The target was the acid stress protein IbaG from Buchnera aphidicola, the bacterial symbiont of aphids; the sequence used may be only one domain of it. The binder was an antibody Fv, a heavy-chain variable domain paired with a light-chain one. Every structure and every statement about binding here was computed, and nothing was measured. Residues are numbered sequentially along each chain.

Target sequence: MKLLHTEIKNILKNKLLLKEIIIKGFEKNIEIIAIGQIFLNLKQVQRQKIIYAPLMKYFENNDIHSICIEAYTLKEWSKIQKKM

Starting binder: VH: EVQLQQSGPELVQPGASVKISCKTSGYNFVVYKMHWVKQSHGKSLEWIGGIWPIDGETSYKQSFKDKATLTVDKSSSTAYMELNSLTSEDSAVYYCATGTMDYWGQGTLVTVSA VL: DILLTQSPAILSVSPGERVSFSCRASQSVGTSLHWFQQRINGSPRLLIEYARYRQSGIPSRFSGSGSGTDFTLTINSVESEDIADYYCQQSQSLPLTFGSGTKLEIK

Structure prediction before any mutation:
Amino acid sequence: MKLLHTEIKNILKNKLLLKEIIIKGFEKNIEIIAIGQIFLNLKQVQRQKIIYAPLMKYFENNDIHSICIEAYTLKEWSKIQKKM
Amino acid sequence: EVQLQQSGPELVQPGASVKISCKTSGYNFVVYKMHWVKQSHGKSLEWIGGIWPIDGETSYKQSFKDKATLTVDKSSSTAYMELNSLTSEDSAVYYCATGTMDYWGQGTLVTVSA
Amino acid sequence: DILLTQSPAILSVSPGERVSFSCRASQSVGTSLHWFQQRINGSPRLLIEYARYRQSGIPSRFSGSGSGTDFTLTINSVESEDIADYYCQQSQSLPLTFGSGTKLEIK
């Protein structure tokens, strides 16, 4: 869905304080990279729940088939970019 | 169960200040933006502003920038709105609402004696 | 500021009828348009999020459609508990804005 990525990005921006959101994927199979200090001191499971919750309706309506979430603090993201 | 419990009604004199509280439970308070909304005459809904509890960052409608101050206390999961220099035009019901406005407080009636 | 115009101000219908509420934005809001119900003495209640997504616990008789500037909330068979004021709200840009509302009355 060509507008699906824009809708997901808008939902996450409206609900969560995130520094950056990168949406990738093919059709209804979505990959999200979310960067923000809201993830500080949270384990990956908790971070993914935070991102997943506002999008649950899209699964219930079959607008999203699968979602892969990577959530990083600003410090963590900086380290990943250096290695790239 | 998500709950937003607001402080009780206020009857105040012109020129005074009030501080309304919105105590939350049942969700991750720090992660989601908190909004404040004014409702005058029982019909009009007007967004006042919002606050991100994680770092206290705020945004305000321009007309409320000198009227309202939004704060949070992360340790008690409570949001606050202070209204200053009250006039009769500030008499309204004030609501707190979570980041998508999917959960609302019960409202706080502020009456400024004319 | 994005102006949301709701029409008509009052809808008066019989039980069981289909009713539609209109909300028009002064500029495109994409799909960032939401619908609220407010019963007398109650807090606003979110019905439809992002133009078409019904909230949990909202009866299936409620539906939403539209994108850009023209949006519709529909009740396909009005019930007496639907007597309320209905508001649209946009979250495309700050400041967040609400429509002036449409009052639903049952004859």

The site on the target combined helices and loops. Its greasy part included Leu16, Leu17, Ile38 and Ile50, its positive charge came from lysines such as Lys15 and Lys57, and Glu7 and Asp63 were acidic. In the starting model, heavy-chain Val31, Tyr32, Trp52, Ile54 and Thr100 covered the target's Lys15, Leu16, Leu17, Ile38 and Ile50. The light chain worked mostly through polar contacts: Glu49 paired with Lys15 and Lys57, Arg52 with Glu7 and Asp63, while Tyr50 and Tyr53 lay against the helices.

The first mutant carried three swaps: heavy-chain Tyr32Trp, light-chain Glu49Val and light-chain Tyr53Arg. It was predicted to bind far worse, and the parent sequence stayed. The model gave no binding pose worth trusting, so new contacts could not be read. In the parent, Glu49 paired with the target's Lys15 and Lys57, and valine, having no charge, could not have done so. That may have contributed, but the three swaps cannot be separated.

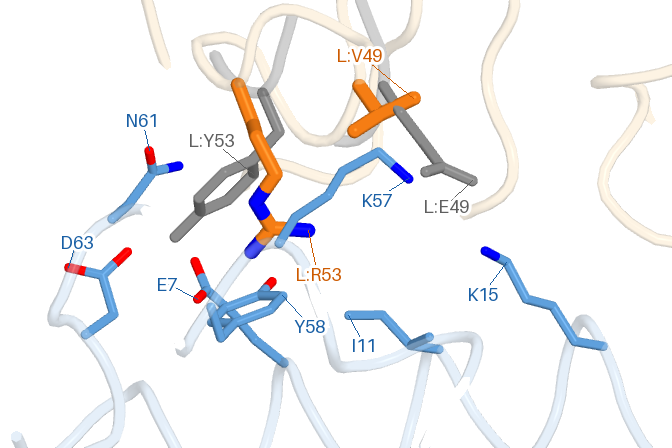
Light-chain Tyr53Arg and Glu49Val laid onto the earlier pose, with the old side chains gray, the new ones orange and target residues including Glu7, Lys15, Lys57 and Asp63 blue. Dashes in these pictures mark polar contacts in a single prediction; the discussion ignores those that don't recur across predictions.

The next mutant combined heavy-chain Asn28Leu, heavy-chain Tyr32Phe and light-chain Tyr50Met. It was predicted to bind about as well as the parent sequence, which was kept. Leu28 settled on the target's Ile50, which Asn28 had only grazed, and Phe32 still covered Lys15 and Leu16. Met50 kept Ile11 and reached Glu7 but lost the hydrogen bond to Asn14. Gains and losses probably offset each other.

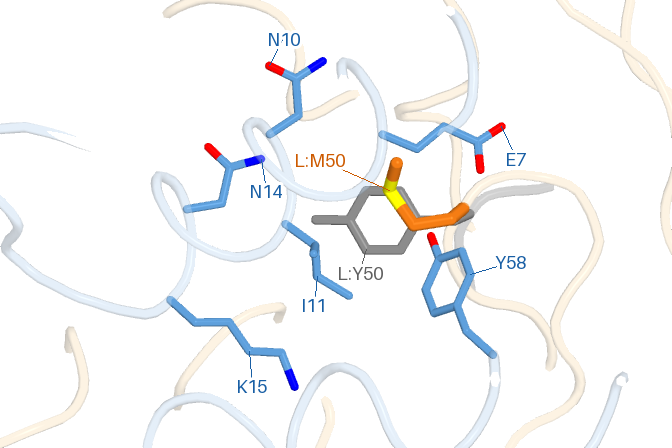
Light-chain Tyr50Met beside target residues Glu7, Asn10, Ile11 and Asn14.

Heavy-chain Glu57Arg, light-chain Tyr50Phe and light-chain Tyr53Glu were then tried together. The prediction was again level, and the parent sequence did not change. Arg57 lay against the target's Leu17, and Phe50 covered Asn10, Ile11 and Asn14 without Tyr50's hydrogen bond. Glu53 kept Tyr58 and bonded to Asn61, but contact with Asp63 was lost, plausibly because two negative charges repel.

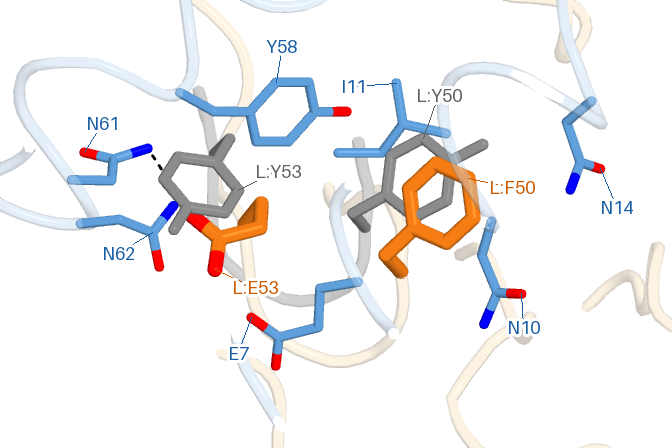
Light-chain Tyr53Glu and Tyr50Phe near target residues Glu7, Asn14, Tyr58, Asn61 and Asp63.

Another triple mutant brought heavy-chain Glu57Val, heavy-chain Thr100Trp and light-chain Gln55Tyr. It was predicted to bind far more weakly, so the parent sequence stood. Thr100 had rested on the target's Lys15, Gln55 had hydrogen-bonded to Lys57, and Glu57 had come only loosely near Leu17. No reliable pose emerged for the mutant. Tryptophan is much bulkier than threonine and may not have fitted at position 100, though the other swaps could be to blame.

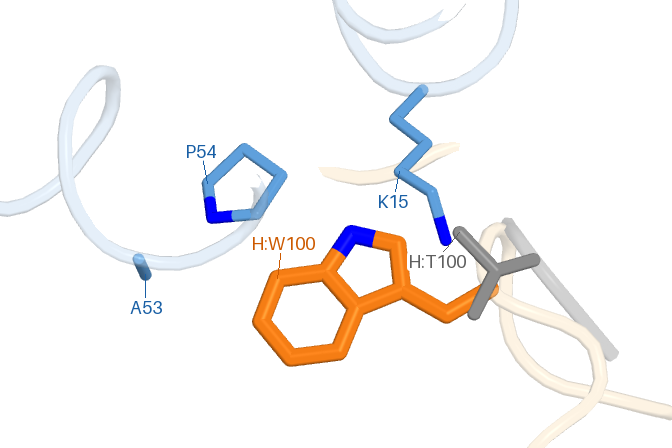
Heavy-chain Thr100Trp near target residues Lys15, Ala53 and Pro54.

The following mutant had heavy-chain Val30Thr, light-chain Ser32Asn and light-chain Arg54Leu. It was predicted to bind worse and was not carried forward. None of the three original residues did much: Val30 had no lasting contact, Ser32 only skimmed the target's Asn10 and Asn14, and Arg54 only skimmed Lys57. With no dependable pose for the mutant, the contacts do not explain the drop.

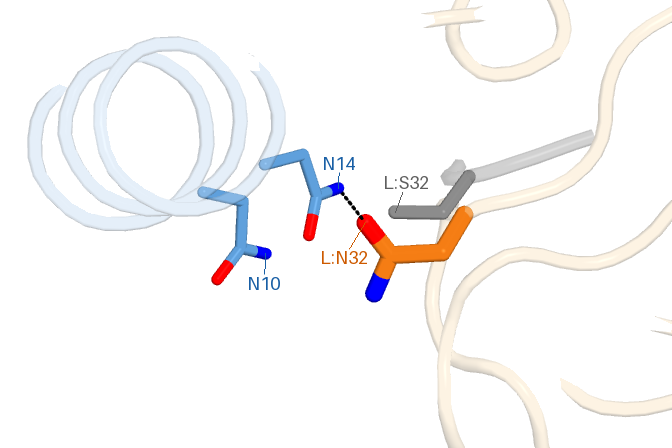
Light-chain Ser32Asn beside target residues Asn10 and Asn14.

A single swap came next, heavy-chain Asp55Thr. This mutant was predicted to bind better and became the new parent sequence. Asp55 had sat near the target's Leu17 without engaging it, whereas Thr55 made proper contact, probably because an uncharged side chain suits a leucine better than an acid does. Heavy-chain Tyr32 also gained a hydrogen bond to the backbone of Ile50. On the light chain, Arg52 and Tyr53 let go of Asp63, and Thr31 lost its bond to Glu7.

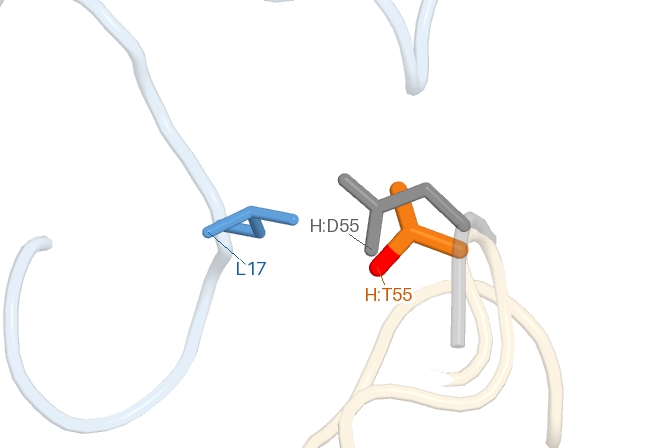
Heavy-chain Asp55Thr against the target's Leu17.

Heavy-chain Lys33Arg was then tested alone. It was predicted to bind about equally well, and the parent sequence was retained. Lys33 had brushed the target's Lys15; Arg33 brushed Lys13, Asn14 and Lys15, no more firmly. The swap kept the positive charge, which may be why little changed, although Tyr32 lost its bond to the Ile50 backbone.

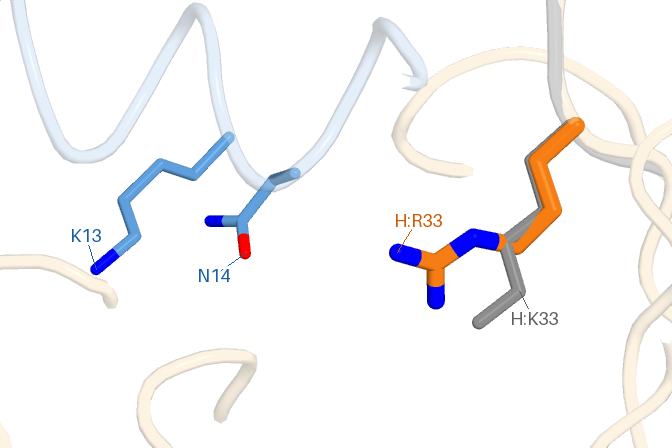
Heavy-chain Lys33Arg near target residues Lys13 and Asn14.

The same Lys33Arg swap returned with two others on the heavy chain, Trp52Phe and Thr55Tyr. This mutant was predicted to bind far more tightly and became the parent sequence. Arg33 now lay on the target's Asn14 and Lys15, with a backbone-to-backbone hydrogen bond to Lys15. Phe52 kept Leu16 and Leu17 but gave up Lys15. Tyr55 moved from Leu17 to Gln37, also hydrogen-bonding to its backbone. A tyrosine offers both a ring and a hydroxyl, which may suit this spot, but the gain belongs to the trio.

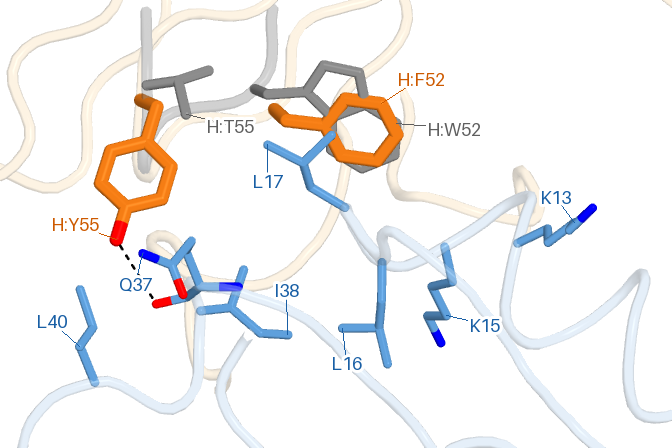
Heavy-chain Trp52Phe and Thr55Tyr among target residues Lys15, Leu16, Leu17, Gln37 and Ile38.

Light-chain Tyr50Asp was the next single swap. It was predicted to bind worse, leaving the parent sequence in place. Tyr50 had covered the target's Glu7, Asn10 and Ile11 and bonded to the Ile11 backbone. Asp50 kept only Ile11 and formed a salt bridge with Lys57. That new charge pair apparently did not make up for the lost aromatic surface.

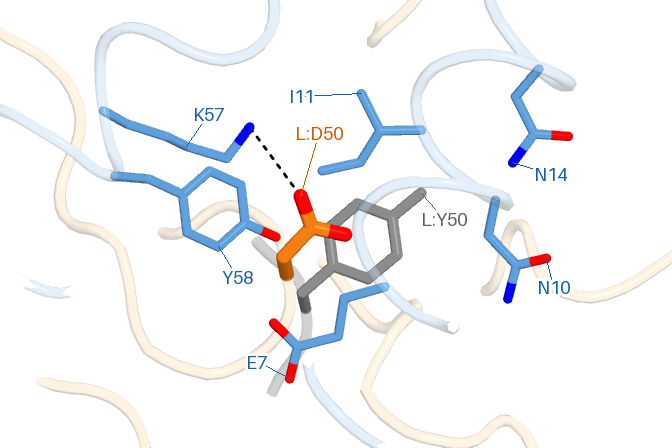
Light-chain Tyr50Asp among target residues Glu7, Asn10, Ile11 and Lys57.

Heavy-chain Tyr55Trp, heavy-chain Asp102Phe and light-chain Thr31Val were combined next. The mutant was predicted to bind far worse and was dropped. Trp55 covered more of the target, touching Leu17, Gln37 and Ile38, but lost the bond to the Gln37 backbone. Phe102 could not keep Asp102's salt bridge with Lys15, and Val31 touched Glu7 without Thr31's hydrogen bond. Lost polar contacts probably mattered, in unknown shares.

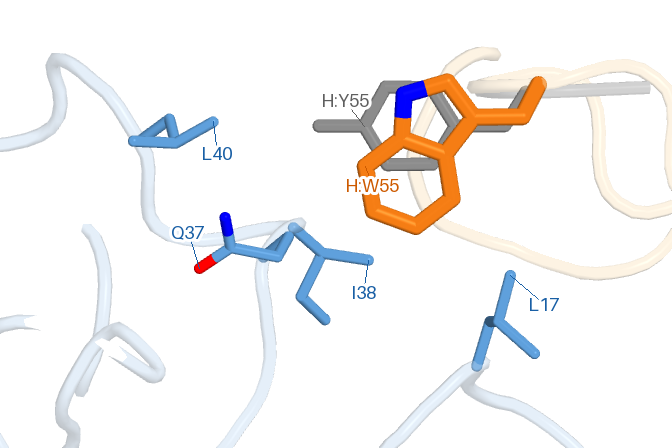
Heavy-chain Tyr55Trp with target residues Leu17, Gln37, Ile38 and Leu40.

Another mutant joined heavy-chain Asn28Phe, heavy-chain Ile54Leu and light-chain Tyr50Ser. It was predicted to bind more weakly, and the parent sequence stayed. Phe28 gained contact with the target's Ile50, and Leu54 held Ile38 just as Ile54 had. Ser50, however, only grazed Glu7, Ile11 and Tyr58, so the loss of tyrosine's bulk is a likely contributor.

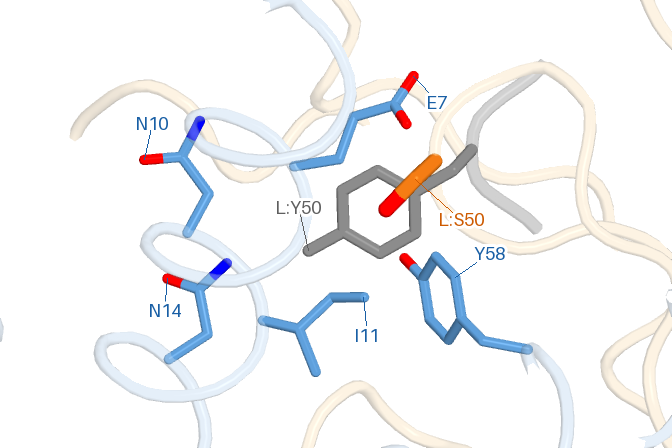
Light-chain Tyr50Ser near target residues Glu7, Asn10, Ile11 and Tyr58.

Three heavy-chain swaps followed: Val31Ile, Tyr55Trp and Thr100Ser. Together they were predicted to bind worse, and the parent sequence was unchanged. Ile31 added the target's Ile38 to its contacts, and Trp55 again spread over Leu17, Gln37 and Ile38 without the backbone bond. Ser100 barely met Lys15, perhaps because it lacks threonine's methyl group. Asp102 also lost its salt bridge with Lys15.

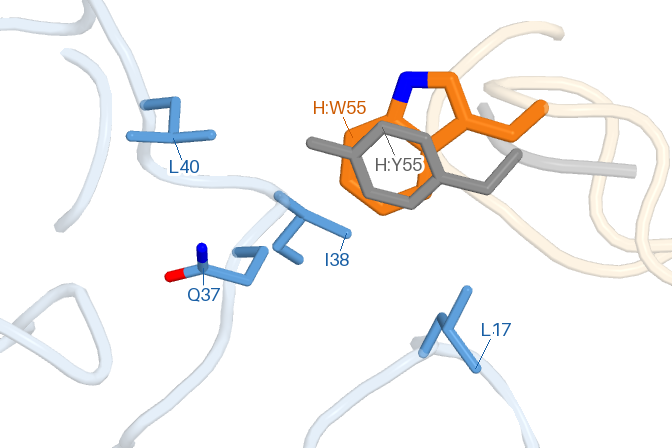
Heavy-chain Tyr55Trp, in the mutant with Val31Ile and Thr100Ser, near target residues Leu17, Gln37 and Ile38.

The next mutant paired heavy-chain Asp102Glu with light-chain Glu49Asp and Tyr53Ile. It was predicted to bind better and became the parent sequence. On paper it lost charge pairs: Asp102 had bridged to the target's Lys15 and Glu49 to Lys57, while Glu102 and Asp49 held nothing steadily. Ile53 lay on Lys57 and Tyr58, and Arg52 regained its salt bridge with Asp63. The contacts only partly account for the gain, and no single swap can claim it.

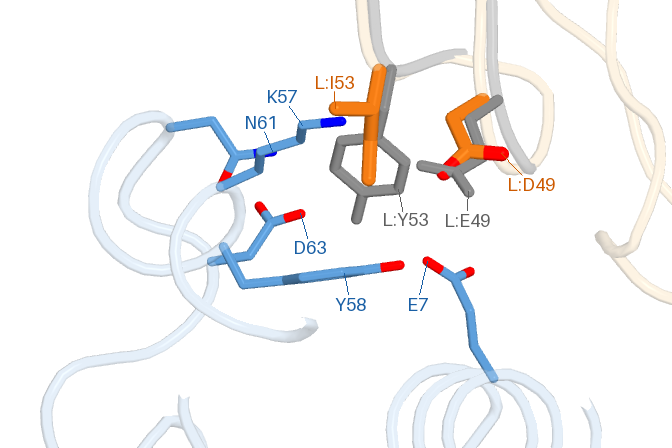
Light-chain Tyr53Ile and Glu49Asp with target residues Lys57, Tyr58, Asn61 and Asp63.

Light-chain Ile53Ser then altered that position alone. It was predicted to bind worse, so Ile53 stayed in the parent sequence. Ser53 still touched the target's Lys57 but lost Tyr58, as might be expected of a smaller, more polar side chain. A new salt bridge from Asp49 to Lys57 did not rescue the prediction.

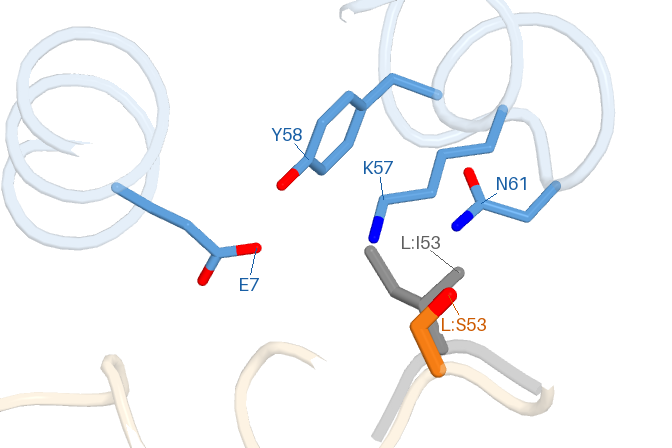
Light-chain Ile53Ser beside target residues Lys57 and Tyr58.

Heavy-chain Tyr32Val was also tried by itself. It was predicted to bind more weakly, and the parent sequence kept its tyrosine. Tyr32 had covered the target's Lys15 and Leu16 and bonded to the Ile50 backbone; Val32 held only Lys15. Valine has neither ring nor hydroxyl, which probably explains much of the loss. Neighboring Val31 and Thr100 lost contacts too.

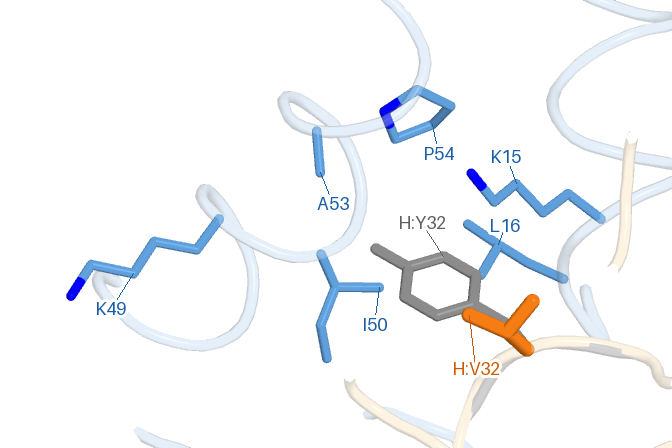
Heavy-chain Tyr32Val near target residues Lys15, Leu16 and Ile50.

Light-chain Tyr50Asp was repeated in the newer parent sequence. Here it was predicted to bind far worse and was rejected. Asp50 kept the target's Ile11 and bonded to Tyr58, but lost Glu7, Asn10 and the Ile11 backbone bond. This time Asp49, not Asp50, paired with Lys57. Again, a short acid seemed a poor substitute for a large aromatic ring.

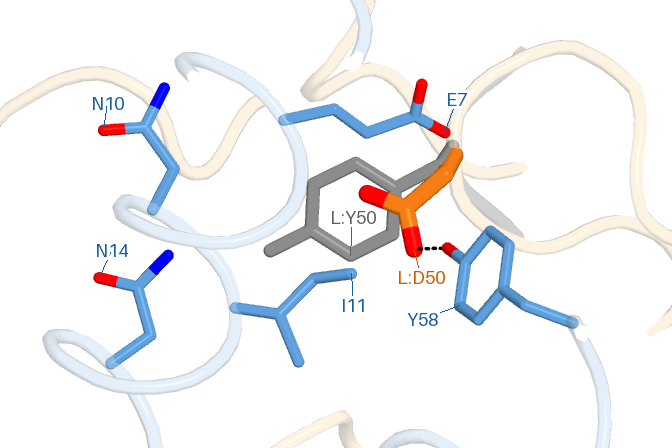
Light-chain Tyr50Asp in the later parent sequence, with target residues Glu7, Asn10, Ile11 and Tyr58.

Heavy-chain Phe52Trp, light-chain Thr31Met and light-chain Gln92Ser made up the next mutant. It was predicted to bind far more weakly, and the parent sequence held. Trp52 regained the target's Lys15 while keeping Leu16 and Leu17. Met31 lay on Leu3 and Glu7 but could not keep Thr31's hydrogen bond to Glu7, a plausible part of the loss. Position 92 hardly met Asn10 either way. The size of the drop remains unexplained.

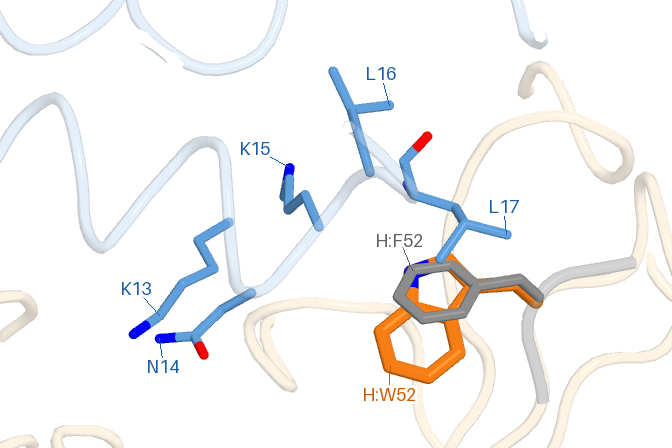
Heavy-chain Phe52Trp with target residues Lys15, Leu16 and Leu17.

Heavy-chain Thr100Ser, heavy-chain Glu102Pro and light-chain Tyr50Thr were tested together. The mutant was predicted to bind worse, and the parent sequence remained. Ser100 again only grazed the target's Lys15, and position 102 made no steady contact before or after. Thr50 kept Glu7 but lost Asn10, Ile11 and both hydrogen bonds, probably because it is too small to span them.

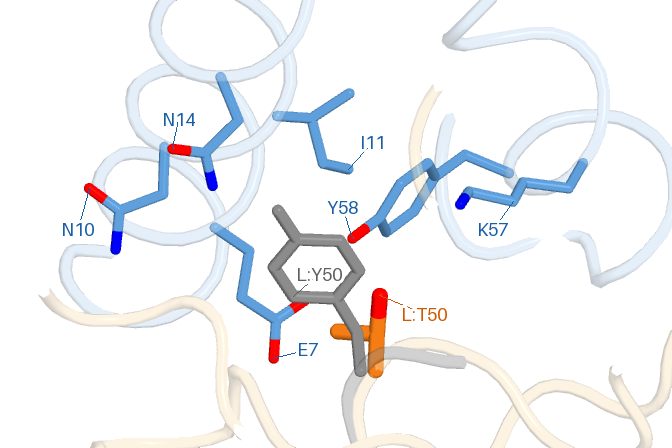
Light-chain Tyr50Thr among target residues Glu7, Asn10, Ile11 and Asn14.

The best design overall was therefore the parent sequence set by the Asp102Glu, Glu49Asp and Tyr53Ile mutant, predicted to bind far better than the starting binder.

Final binder: VH: EVQLQQSGPELVQPGASVKISCKTSGYNFVVYRMHWVKQSHGKSLEWIGGIFPIYGETSYKQSFKDKATLTVDKSSSTAYMELNSLTSEDSAVYYCATGTMEYWGQGTLVTVSA VL: DILLTQSPAILSVSPGERVSFSCRASQSVGTSLHWFQQRINGSPRLLIDYARIRQSGIPSRFSGSGSGTDFTLTINSVESEDIADYYCQQSQSLPLTFGSGTKLEIK

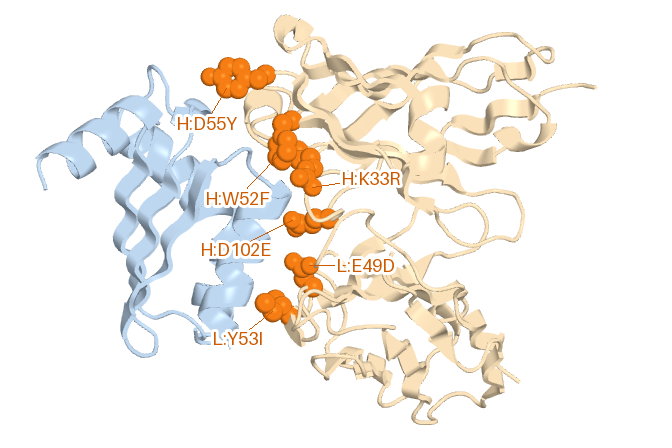
The whole final complex, with the target pale blue, the binder pale orange and the side chains that differ from the start shown as orange spheres.

For this target, the predictions favored a heavy chain that covers the greasy patch and a light chain that grips the neighboring helix. Heavy-chain position 32 wanted an aromatic ring: valine alone weakened the prediction, and phenylalanine was tolerated in a mixed mutant. At heavy-chain 55, losing the acid helped by itself; tyrosine arrived within a strong trio, and tryptophan appeared only in weaker mutants. Phe52 and Arg33 came with that trio too, so their own value is less certain, and arginine alone had changed little earlier. Thr100 looked worth keeping, though its replacements were never tested alone.

On the light chain, position 50 wanted a large side chain, best kept as tyrosine. Aspartate failed there twice on its own, and serine and threonine sat in weaker mutants. Position 53 favored isoleucine over serine, against the target's Lys57 and Tyr58. Thr31, bonded to Glu7, and Arg52, paired with Glu7 and Asp63, were contacts to preserve. The predictions advised against small or acidic residues at light-chain 50, and against counting a new salt bridge to Lys57 as compensation for lost packing.